# Designing a minibinder against the regulator of CtrA degradation

The target is the regulator of CtrA degradation from Hyphomicrobiales; the sequence shown may be one domain of it. The binder is a 65-residue minibinder of three helices.

Target sequence: MASVDMTRQATAPIPFGVHFVASEQFRRLFREGMALIEETATYLEGAGRAEARALRRQAALAYATESMRLTTRLMQMASWLLLHRAVADGEISLCEARSEKSKVRLTNAEPGEVVLTDDALPPRLGELLARAQRLFARIKHLDLVLATGEADVVFVAAQAPLTQVNRLQSVLL

Starting binder sequence: MVEEVLRYLERVKDSGDDEEIDEALDEAYRERRAMLRVLRRIRRMAEEGGDDDEEDIRRLIDFLR

The two are predicted to dock like this:
């Protein structure tokens, strides 16, 4: 009576999150994030210092504020990307990654998406801010999809959707 | 820490006190230098791959808290 056991093993579903982090779509997103981080660090460590020193005090305050917000956002995005690469590499489970993300640092406070207009920020900083905002929005969306997809997989495995169960019951009666 | 410095920058914006503004900028640049050090570590982790990613990721997340 051992013949039944084999089919259950073969049909175990792969969680969406594991499938996505192994995907080429994730690898492209990771490279895009790391490229933005490198460009931002190179700018802020290089030409950005000279540009900041040339600003009047009020513009320098805006520059300092926005560059700190940008850097914080990049670190939040990098944490997300590195956590999910660690899942893809088998170093941690998706459950562990979700626990470590614990607070979606991705969704907090009004970020520096408001562009200051008096004594305009250096154009290169403005470009980096805009790119970071777009990438952050894509990561936030994927984070929500991954969280929902995990819940949906567990929910479907545990219980059928209520409407389908009710329909079947009414037909059988 | 980052949130405290951001609040300080906002508070001095309308102060009219040049010395207070300069002090806030100095503090912001010190904090940003620390943040850039973290960004350089992130790039290094991305290039090296897989060694102690879990512990380095935990350290990064703790810094962000």
């Amino acid at each position: 009576m051992a013949s039944v056991d084999m089919t259950r093993q073969a049909t175990a579903p792969i969680p969406f999150g594991v499938h996505f982090v192994a995907s080429e779509q994730f690898r492209r997103l990771f490279r895009e994030g790391m490229a933005l981080i490198e460009e931002t660090a190179t700018y802020l460590e290089g030409a950005g210092r000279a540009e900041a020193r040339a600003l009047r005090r009020q513009a320098a305050l805006a520059y300092a504020t926005e560059s700190m917000r940008l850097t914080t956002r990049l670190m939040q995005m990098a944490s997300w990307l590195l956590l999910h690469r660690a899942v893809a590499d088998g170093e941690i489970s998706l459950c562990e990654a979700r626990s470590e993300k614990s607070k979606v640092r991705l969704t907090n406070a009004e970020p520096g998406e408001v562009v200051l207009t008096d004594d305009a920020l250096p154009p290169r900083l403005g470009e980096l801010l805009a790119r970071a905002q777009r990438l952050f929005a894509r990561i936030k969306h994927l984070d929500l999809v991954l969280a929902t997809g995990e819940a949906d997989v567990v929910f479907v495995a545990a219980q059928a959707p209520l409407t389908q169960v009710n329909r079947l019951q009414s037909v059988l009666l | 820490m980052v949130e405290e410095v951001l609040r300080y920058l906002e508070r001095v914006k309308d102060s009219g006190d040049d010395e207070e503004i300069d002090e806030a900028l100095d503090e912001a640049y010190r904090e940003r230098r620390a943040m850039l050090r973290v960004l350089r570590r992130i790039r290094r982790m991305a290039e090296e791959g897989g060694d102690d990613d879990e512990e380095d990721i935990r350290r990064l997340i703790d810094f962000l808290r």

The site is mostly helical. A greasy strip runs through the target's Leu61, Ala64, Met68, Met75 and Leu82, with charged residues at its edges: Arg57 and Arg85 are basic, while Glu45, Glu91 and Glu100 are acidic. Binder helix 1 lies along Leu61 to Arg69. Helix 2 spans the site, from Arg57 past Met68 and Met75 to Phe30 and Arg85. Helix 3 covers Met75 to Leu83 and reaches toward Glu100.

Every complex here is a computed model, and each design is judged by how well its modelled interface scores, not by experiment. "The parent sequence" means the best design so far, and each new design is built from it and compared with it.

## 1. Glu31Lys, Leu36Tyr and Arg65Ser

All three swaps are in the binder. In helix 2, Glu31 packs against the target's Met68, and Leu36 sits on Ala41, Leu44 and Glu45. Arg65, at the chain end, has no steady contact.

The design is predicted to be harmless, about level with the parent sequence, which stays unchanged. Lys31 still rests on Met68, and Tyr36 keeps Leu44 and Glu45 but gives up Ala41. Tyrosine's large aromatic ring probably replaces most of the leucine's nonpolar surface.

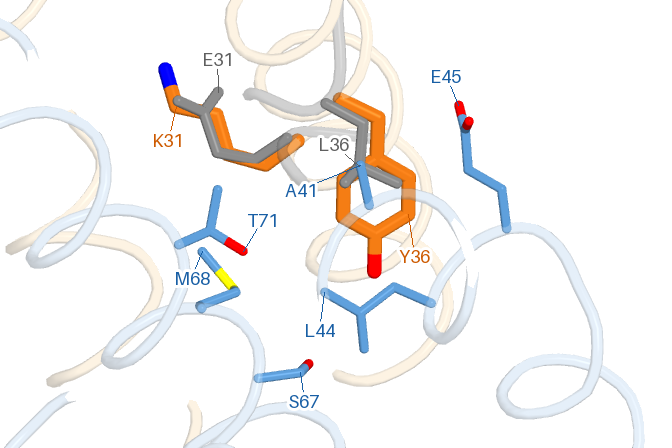
Close-up of Leu36Tyr and Glu31Lys, with target residues Ala41, Leu44, Glu45, Ser67, Met68 and Thr71; the old side chains are gray, the new ones orange and the target's residues blue. Each close-up shows one of several predicted models, with close polar atoms joined by dashes; only those that persist from model to model count as bonds in the text.

## 2. Leu6Ala and Val38Ile

Leu6, in helix 1, packs on the target's Thr65 and Arg69. Val38, in helix 2, packs on Met75.

This design is predicted to bind worse, so neither swap is kept. Ala6 makes only faint contact with Thr65 and Arg69, while Ile38 holds its place on Met75. The binder's Val12 also loses Leu61. Alanine's small side chain may offer too little nonpolar surface at position 6, though the two swaps were not separated.

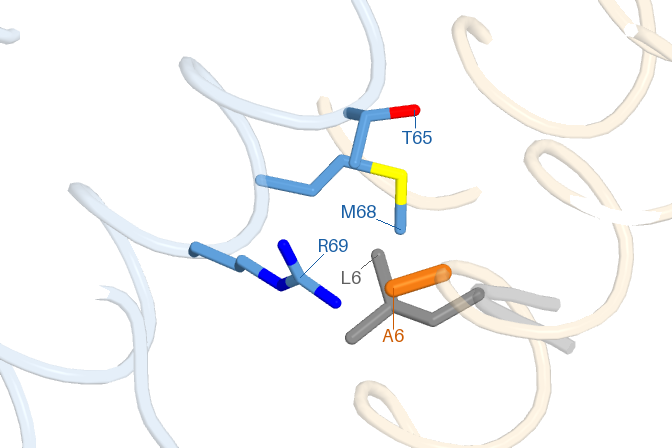
Close-up of Leu6Ala, with target residues Thr65, Met68 and Arg69.

## 3. Leu25Phe, Asp53His and Phe63Val

Leu25 in helix 2 packs on the target's Ala60 and Leu61. In helix 3, Asp53 forms a salt bridge with Arg85 while lying near the like-charged Asp89 and Glu91, and Phe63 packs on Met75.

By the score the design is inferior, and the parent sequence stands. Phe25 keeps both neighbors and adds Ala64, but His53 only grazes Glu91 and Val63 has no steady contact. The likely cost is the lost charge pairing and aromatic packing in helix 3, though Phe25 cannot be cleared.

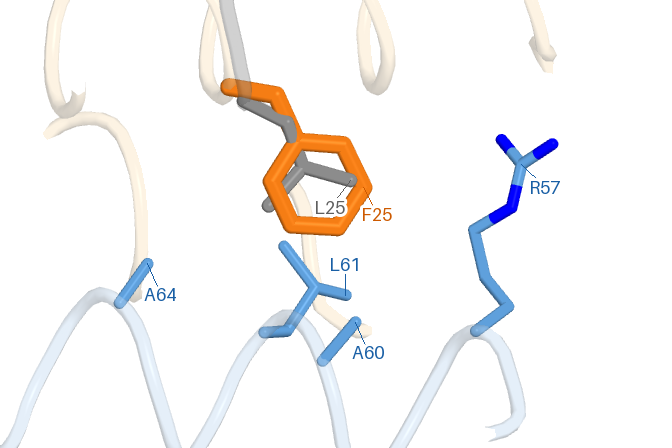
Close-up of Leu25Phe, with target residues Arg57, Ala60, Leu61 and Ala64.

## 4. Leu36Asn and Leu64Glu

Leu36 packs on the target's Ala41, Leu44 and Glu45. Leu64, near the end of helix 3, packs on Met75.

The predicted effect is close to nil, and the parent sequence is retained. Asn36 hydrogen-bonds to the backbone of Ala41 and still packs there and on Glu45. Glu64 packs on Met75 and Gln76, with hydrogen bonds to the backbone of Gln76 and to Ser79. The new polar contacts may offset the lost greasy ones.

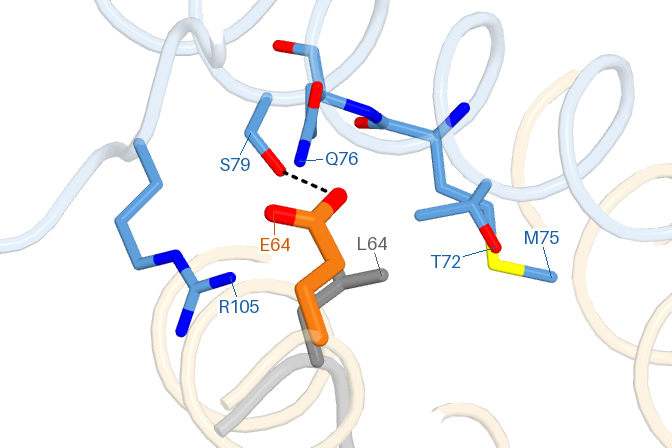
Close-up of Leu64Glu, with target residues Thr72, Met75, Gln76, Ser79 and Arg105.

## 5. Leu25Ala, Tyr29Asp and Leu36Phe

All three positions are in helix 2. Leu25 packs on the target's Ala60 and Leu61, Tyr29 on Ala64, and Leu36 on Ala41, Leu44 and Glu45.

The set is predicted to diminish binding and is dropped. Ala25 keeps only Leu61, Asp29 has no steady contact, and Phe36 shifts to Thr40, Ala41 and Thr71. Less nonpolar surface at 25 and 29 is a reasonable suspect, but the share of each swap is unknown.

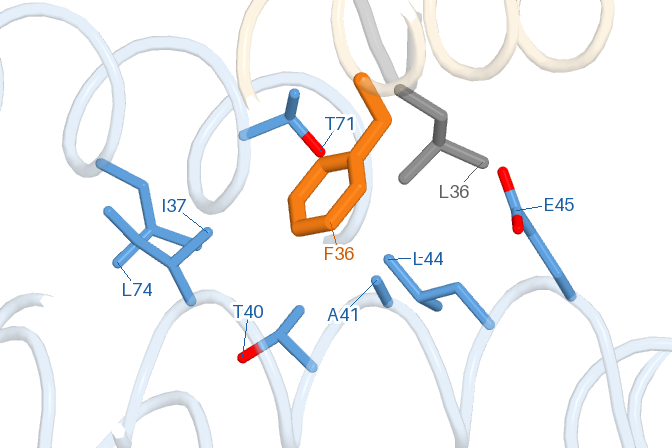
Close-up of Leu36Phe, with target residues Ile37, Thr40, Ala41, Leu44, Glu45, Thr71 and Leu74.

## 6. Leu6Trp and Asp22Glu

Leu6 packs on the target's Thr65 and Arg69. Asp22, early in helix 2, forms a salt bridge with Arg57.

The predicted effect is negative, and the parent sequence carries on. Trp6 spreads over Met68, Arg69, Thr72 and Glu110 but leaves Thr65. Glu22 has no steady contact, despite carrying the same charge as aspartate. Losing that salt bridge may matter more than the surface tryptophan gains.

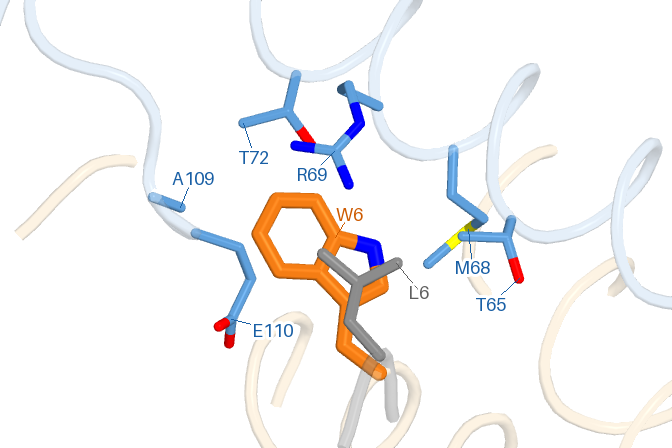
Close-up of Leu6Trp, with target residues Thr65, Met68, Arg69, Thr72, Ala109 and Glu110.

## 7. Lys13Ser, Ile42Ser and Ala46Gln

Lys13, in helix 1, hydrogen-bonds to the target's Gln58 through its backbone. In helix 2, Ile42 packs on Met34, Met75, Ala78 and Leu82, while Ala46 packs on Phe30 and Met34 and makes a backbone hydrogen bond to Arg85.

The score barely moves, and none of the swaps is adopted. Ser13 still hydrogen-bonds to Gln58, Ser42 hardly reaches Leu82, and Gln46 keeps only Phe30. The contacts do not explain why so much lost packing at 42 appears to cost so little.

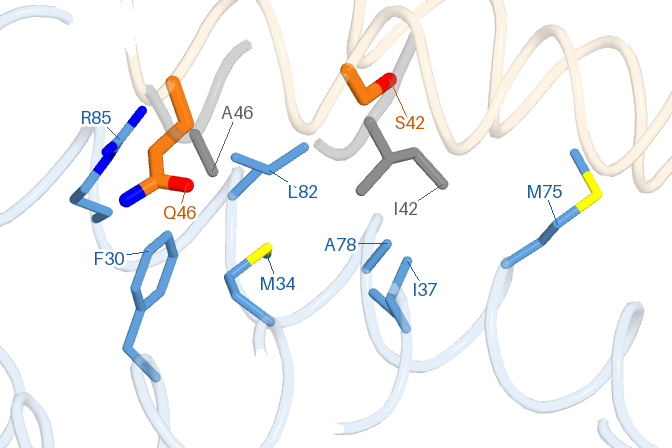
Close-up of Ala46Gln and Ile42Ser, with target residues Phe30, Met34, Ile37, Met75, Ala78, Leu82 and Arg85.

## 8. Glu31Tyr, Leu39Glu and Arg58Lys

Glu31 packs on the target's Met68. Leu39, in mid-helix 2, packs on Ile37, Thr71, Leu74 and Met75. Arg58, in helix 3, has no steady contact.

The design is predicted to be harmful and is set aside. Tyr31 keeps Met68 and gains a hydrogen bond to Thr72, and Lys58 packs on Glu100. Glu39 stays near Ile37, Ala41 and Met75 but leaves Thr71 and Leu74. A charge placed among greasy residues is the likeliest cause.

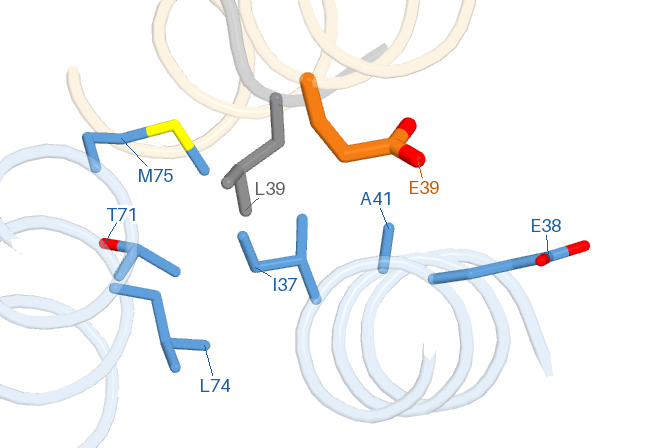
Close-up of Leu39Glu, with target residues Ile37, Glu38, Ala41, Thr71, Leu74 and Met75.

## 9. Leu6Asn and Asp18Gln

Leu6 packs on the target's Thr65 and Arg69. Asp18, at the start of helix 2, packs on Arg57 and forms a salt bridge with it.

This pair is predicted to bind worse than the parent sequence, which is kept. Asn6 touches Thr65, Met68 and Arg69 only lightly, and Gln18 has little hold on Arg57. Glutamine has no charge to pair with the arginine, and asparagine is polar where leucine was greasy; either could contribute.

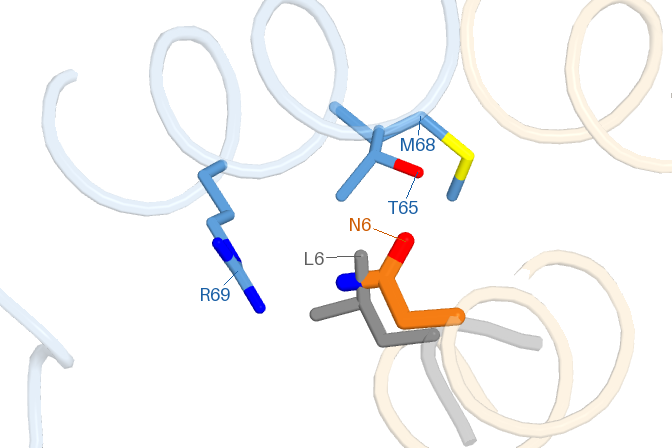
Close-up of Leu6Asn, with target residues Thr65, Met68 and Arg69.

## 10. Leu6Val and Ala46Glu

Leu6 again starts on the target's Thr65 and Arg69. Ala46 packs on Phe30 and Met34, with its backbone hydrogen-bonded to Arg85.

The outcome is predicted to be neutral, and the parent sequence does not change. Val6 makes only weak contact with Thr65, Met68 and Arg69. Glu46 keeps Phe30 and Met34 and forms a salt bridge with Arg85, while the binder's Asp53 loses its own. One acid may simply be standing in for another.

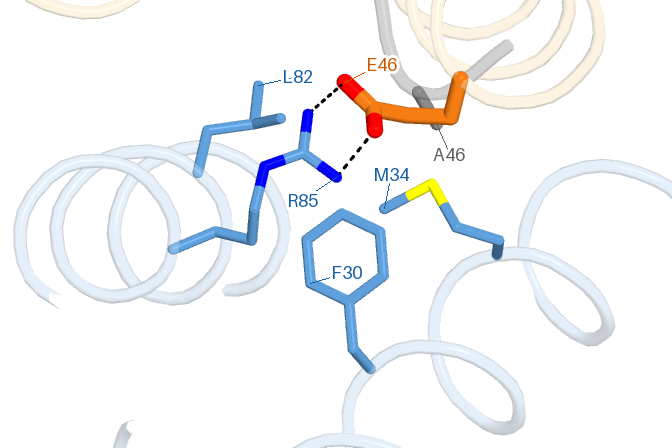
Close-up of Ala46Glu, with target residues Phe30, Met34, Leu82 and Arg85.

## 11. Ile57Arg and Leu64Val

Both positions are in helix 3. Ile57 packs on the target's Leu82 and Leu83, and Leu64 packs on Met75.

The design is superior by the score, and both swaps pass into the parent sequence. Arg57 packs on Leu82 and Ala86 and forms a salt bridge with Glu91; Val64 stays on Met75. The gain comes even though Asp53 loses its salt bridge with Arg85 and Glu54 loses Ile92. A positive charge probably suits this acidic edge of the target.

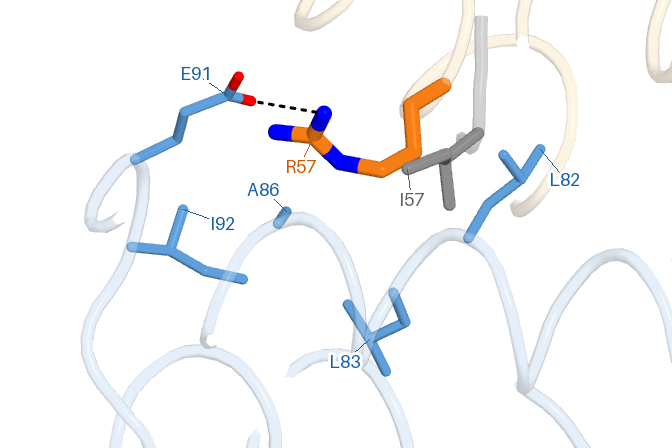
Close-up of Ile57Arg, with target residues Leu82, Leu83, Ala86, Glu91 and Ile92.

## 12. Leu25Phe and Ala28Gly

In the updated parent sequence, Leu25 packs on the target's Ala60 and Leu61, and Ala28, one helical turn on, packs on Met68.

The predicted effect is strongly negative, and both swaps are discarded. Phe25 keeps Ala60 but loses Leu61, and Gly28 scarcely meets Met68. The binder's Val12 and Tyr29 also lose their contacts with Leu61 and Ala64. Glycine tends to loosen helices, which may add to the harm from the larger ring at 25.

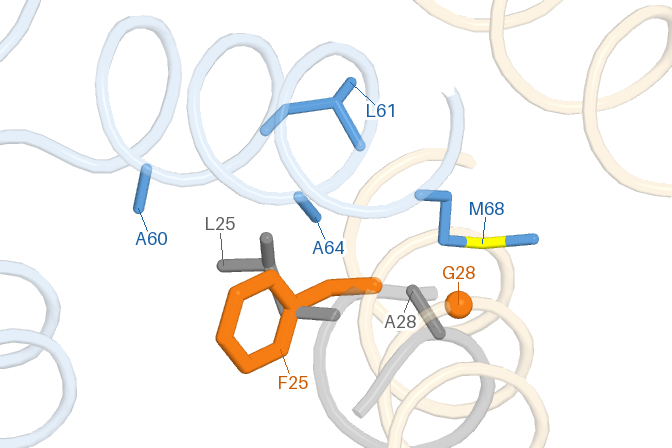
Close-up of Leu25Phe and Ala28Gly, with target residues Ala60, Leu61, Ala64 and Met68.

## 13. Ile21Leu and Arg32His

Ile21, in helix 2, packs on the target's Arg57 and Leu61. Arg32 packs on Leu44, Ser67 and Met68 and hydrogen-bonds to Ser67.

Binding is predicted to be much worse, and the parent sequence remains in place. Yet Leu21 keeps both neighbors, and His32 keeps its packing, hydrogen-bonding to the backbone of Ser67 and to Thr71. Some nearby packing disappears, including Tyr29 on Ala64, but the contacts do not account for so large a drop.

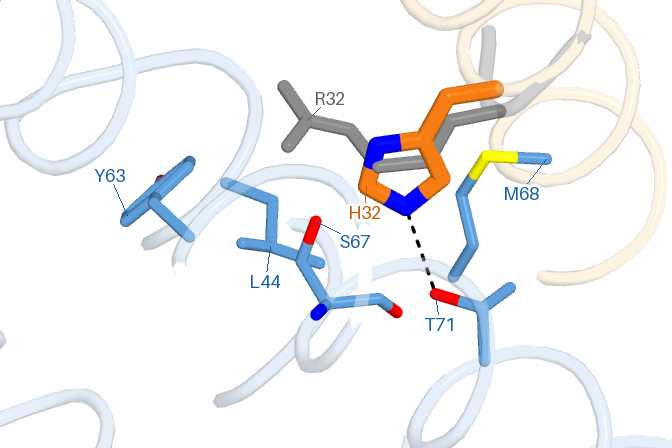
Close-up of Arg32His, with target residues Leu44, Tyr63, Ser67, Met68 and Thr71.

## 14. Val2Ala, Ile21Met and Asp56Asn

Val2, at the start of helix 1, lightly touches the target's Met68 and Thr72. Ile21 packs on Arg57 and Leu61, and Asp56 in helix 3 has no steady contact.

No real change is predicted, so the parent sequence is left alone. Ala2 touches the same residues just as lightly, Met21 still packs on Arg57 and Leu61, and Asn56 remains without steady contact. Methionine is also nonpolar, which fits the unchanged result at 21.

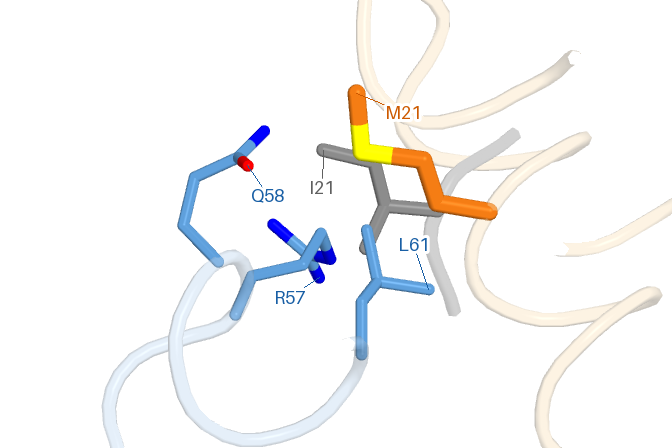
Close-up of Ile21Met, with target residues Arg57, Gln58 and Leu61.

## 15. Glu54Met, Asp56Asn and Val64Leu

All three swaps are in helix 3. Glu54 and Asp56 have no steady contact in the parent sequence, and Val64 packs on the target's Met75.

The trio is predicted to boost binding, and all of it is carried forward. Met54 packs on Leu83, Ala86, Glu91, Ile92 and Glu100. Leu64 holds Met75 and adds Gln76 and Val104, while Asn56 just brushes Leu82. A nonpolar residue at 54 probably suits this patch better than an acid facing Glu91 and Glu100, but the credit cannot be divided.

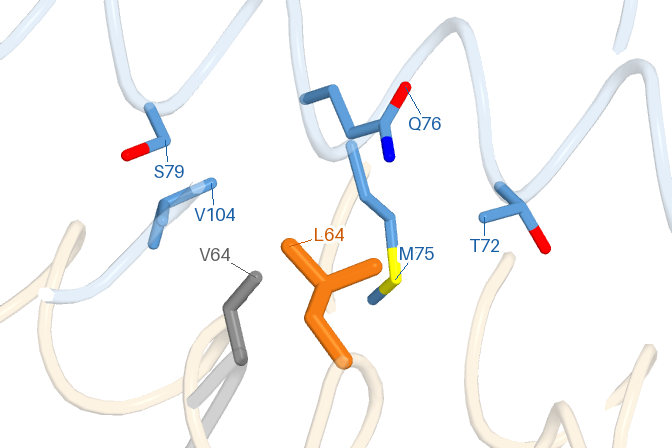
Close-up of Val64Leu, with target residues Thr72, Met75, Gln76, Ser79 and Val104.

## 16. Asp18Pro, Val38Ala and Asp53Asn

Asp18 packs on the target's Arg57 and forms a salt bridge with it. Val38 packs on Met75. Asp53 packs on Leu82 and is paired with Arg85, again close to Asp89 and Glu91.

The design is inferior by the score, and its swaps go no further. Pro18 still packs on Arg57 and Ala38 on Met75, but Asn53 barely reaches Glu91. Met54 also loses Leu83 and Glu100. Two salt bridges vanish because neither proline nor asparagine carries a charge, a plausible cause of the decline.

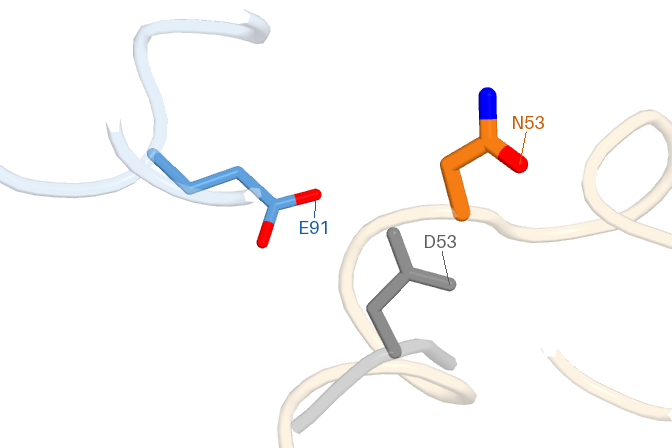
Close-up of Asp53Asn, with the old binder laid onto the new pose and target residue Glu91.

## 17. Val12Ala, Asp18Pro and Asp53Asn

Val12, in helix 1, packs on the target's Leu61. Asp18 and Asp53 start with the same pairings to Arg57 and Arg85 as before.

This design too is predicted to be harmful, leaving the parent sequence as it was. Ala12 hardly touches Leu61, Pro18 packs on Arg57 without a salt bridge, and Asn53 has no steady contact. Lost charge pairing is again a fair inference, with the smaller side chain at 12 perhaps adding to it.

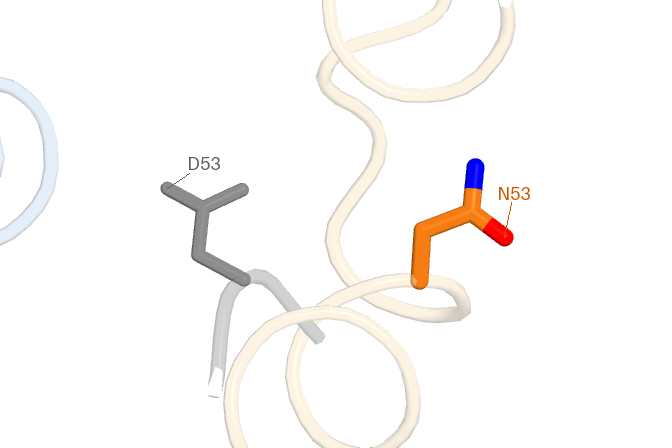
Close-up of Asp53Asn, with the old binder laid onto the new pose and no target residue close enough to be drawn.

## The best design

The overall best is the design from section 15. It differs from the starting binder by Glu54Met, Asp56Asn and Ile57Arg, with position 64 back to leucine. It is predicted to be far better than the start, and its modelled interface is confident. In that model, Arg57 forms a salt bridge with the target's Glu100.

Final binder sequence: MVEEVLRYLERVKDSGDDEEIDEALDEAYRERRAMLRVLRRIRRMAEEGGDDDMENRRRLIDFLR

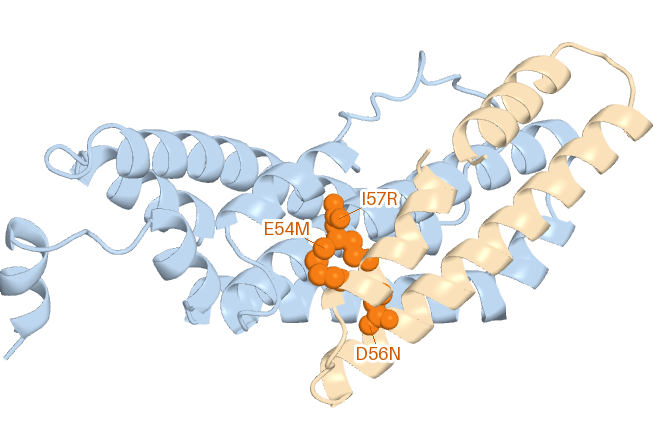
The whole final complex, with the target in pale blue, the binder in pale orange and the side chains that differ from the start as orange spheres.

## What this target wants from a binder

The predictions favor a greasy center with charges matched at its edges. Since every design combined swaps, these lessons concern likely roles, not proven ones.

Along the strip from Leu61 to Met75, nonpolar side chains of the right size look best. Leucine at 25 is the safest choice, as alanine and phenylalanine both appear only in weaker designs. Leucine at 39 is preferable to glutamate. At 6, leucine is favored over alanine, asparagine and tryptophan, though valine appears in a neutral design. Position 21 accepts methionine, while the steep drop seen with leucine there came alongside Arg32His, so keeping Arg32 is prudent.

At the edges, charge matters. Asp18 and Asp22 face the target's Arg57, and every design that replaced either scored worse. Asp53 can pair with Arg85, and its replacements also fared poorly, yet one improved design lacked that salt bridge, so it is helpful at most. In helix 3, arginine at 57 suits the acidic Glu91 and Glu100, and a nonpolar methionine at 54 is favored beside it.

Some positions are forgiving. Position 36 accepts tyrosine or asparagine, 46 accepts glutamine or glutamate, and 64 tolerates leucine, valine or glutamate, with leucine in the best design. What to avoid is a charge in the greasy center, uncharged residues opposite Arg57, and glycine at 28, which appeared in one of the weakest designs.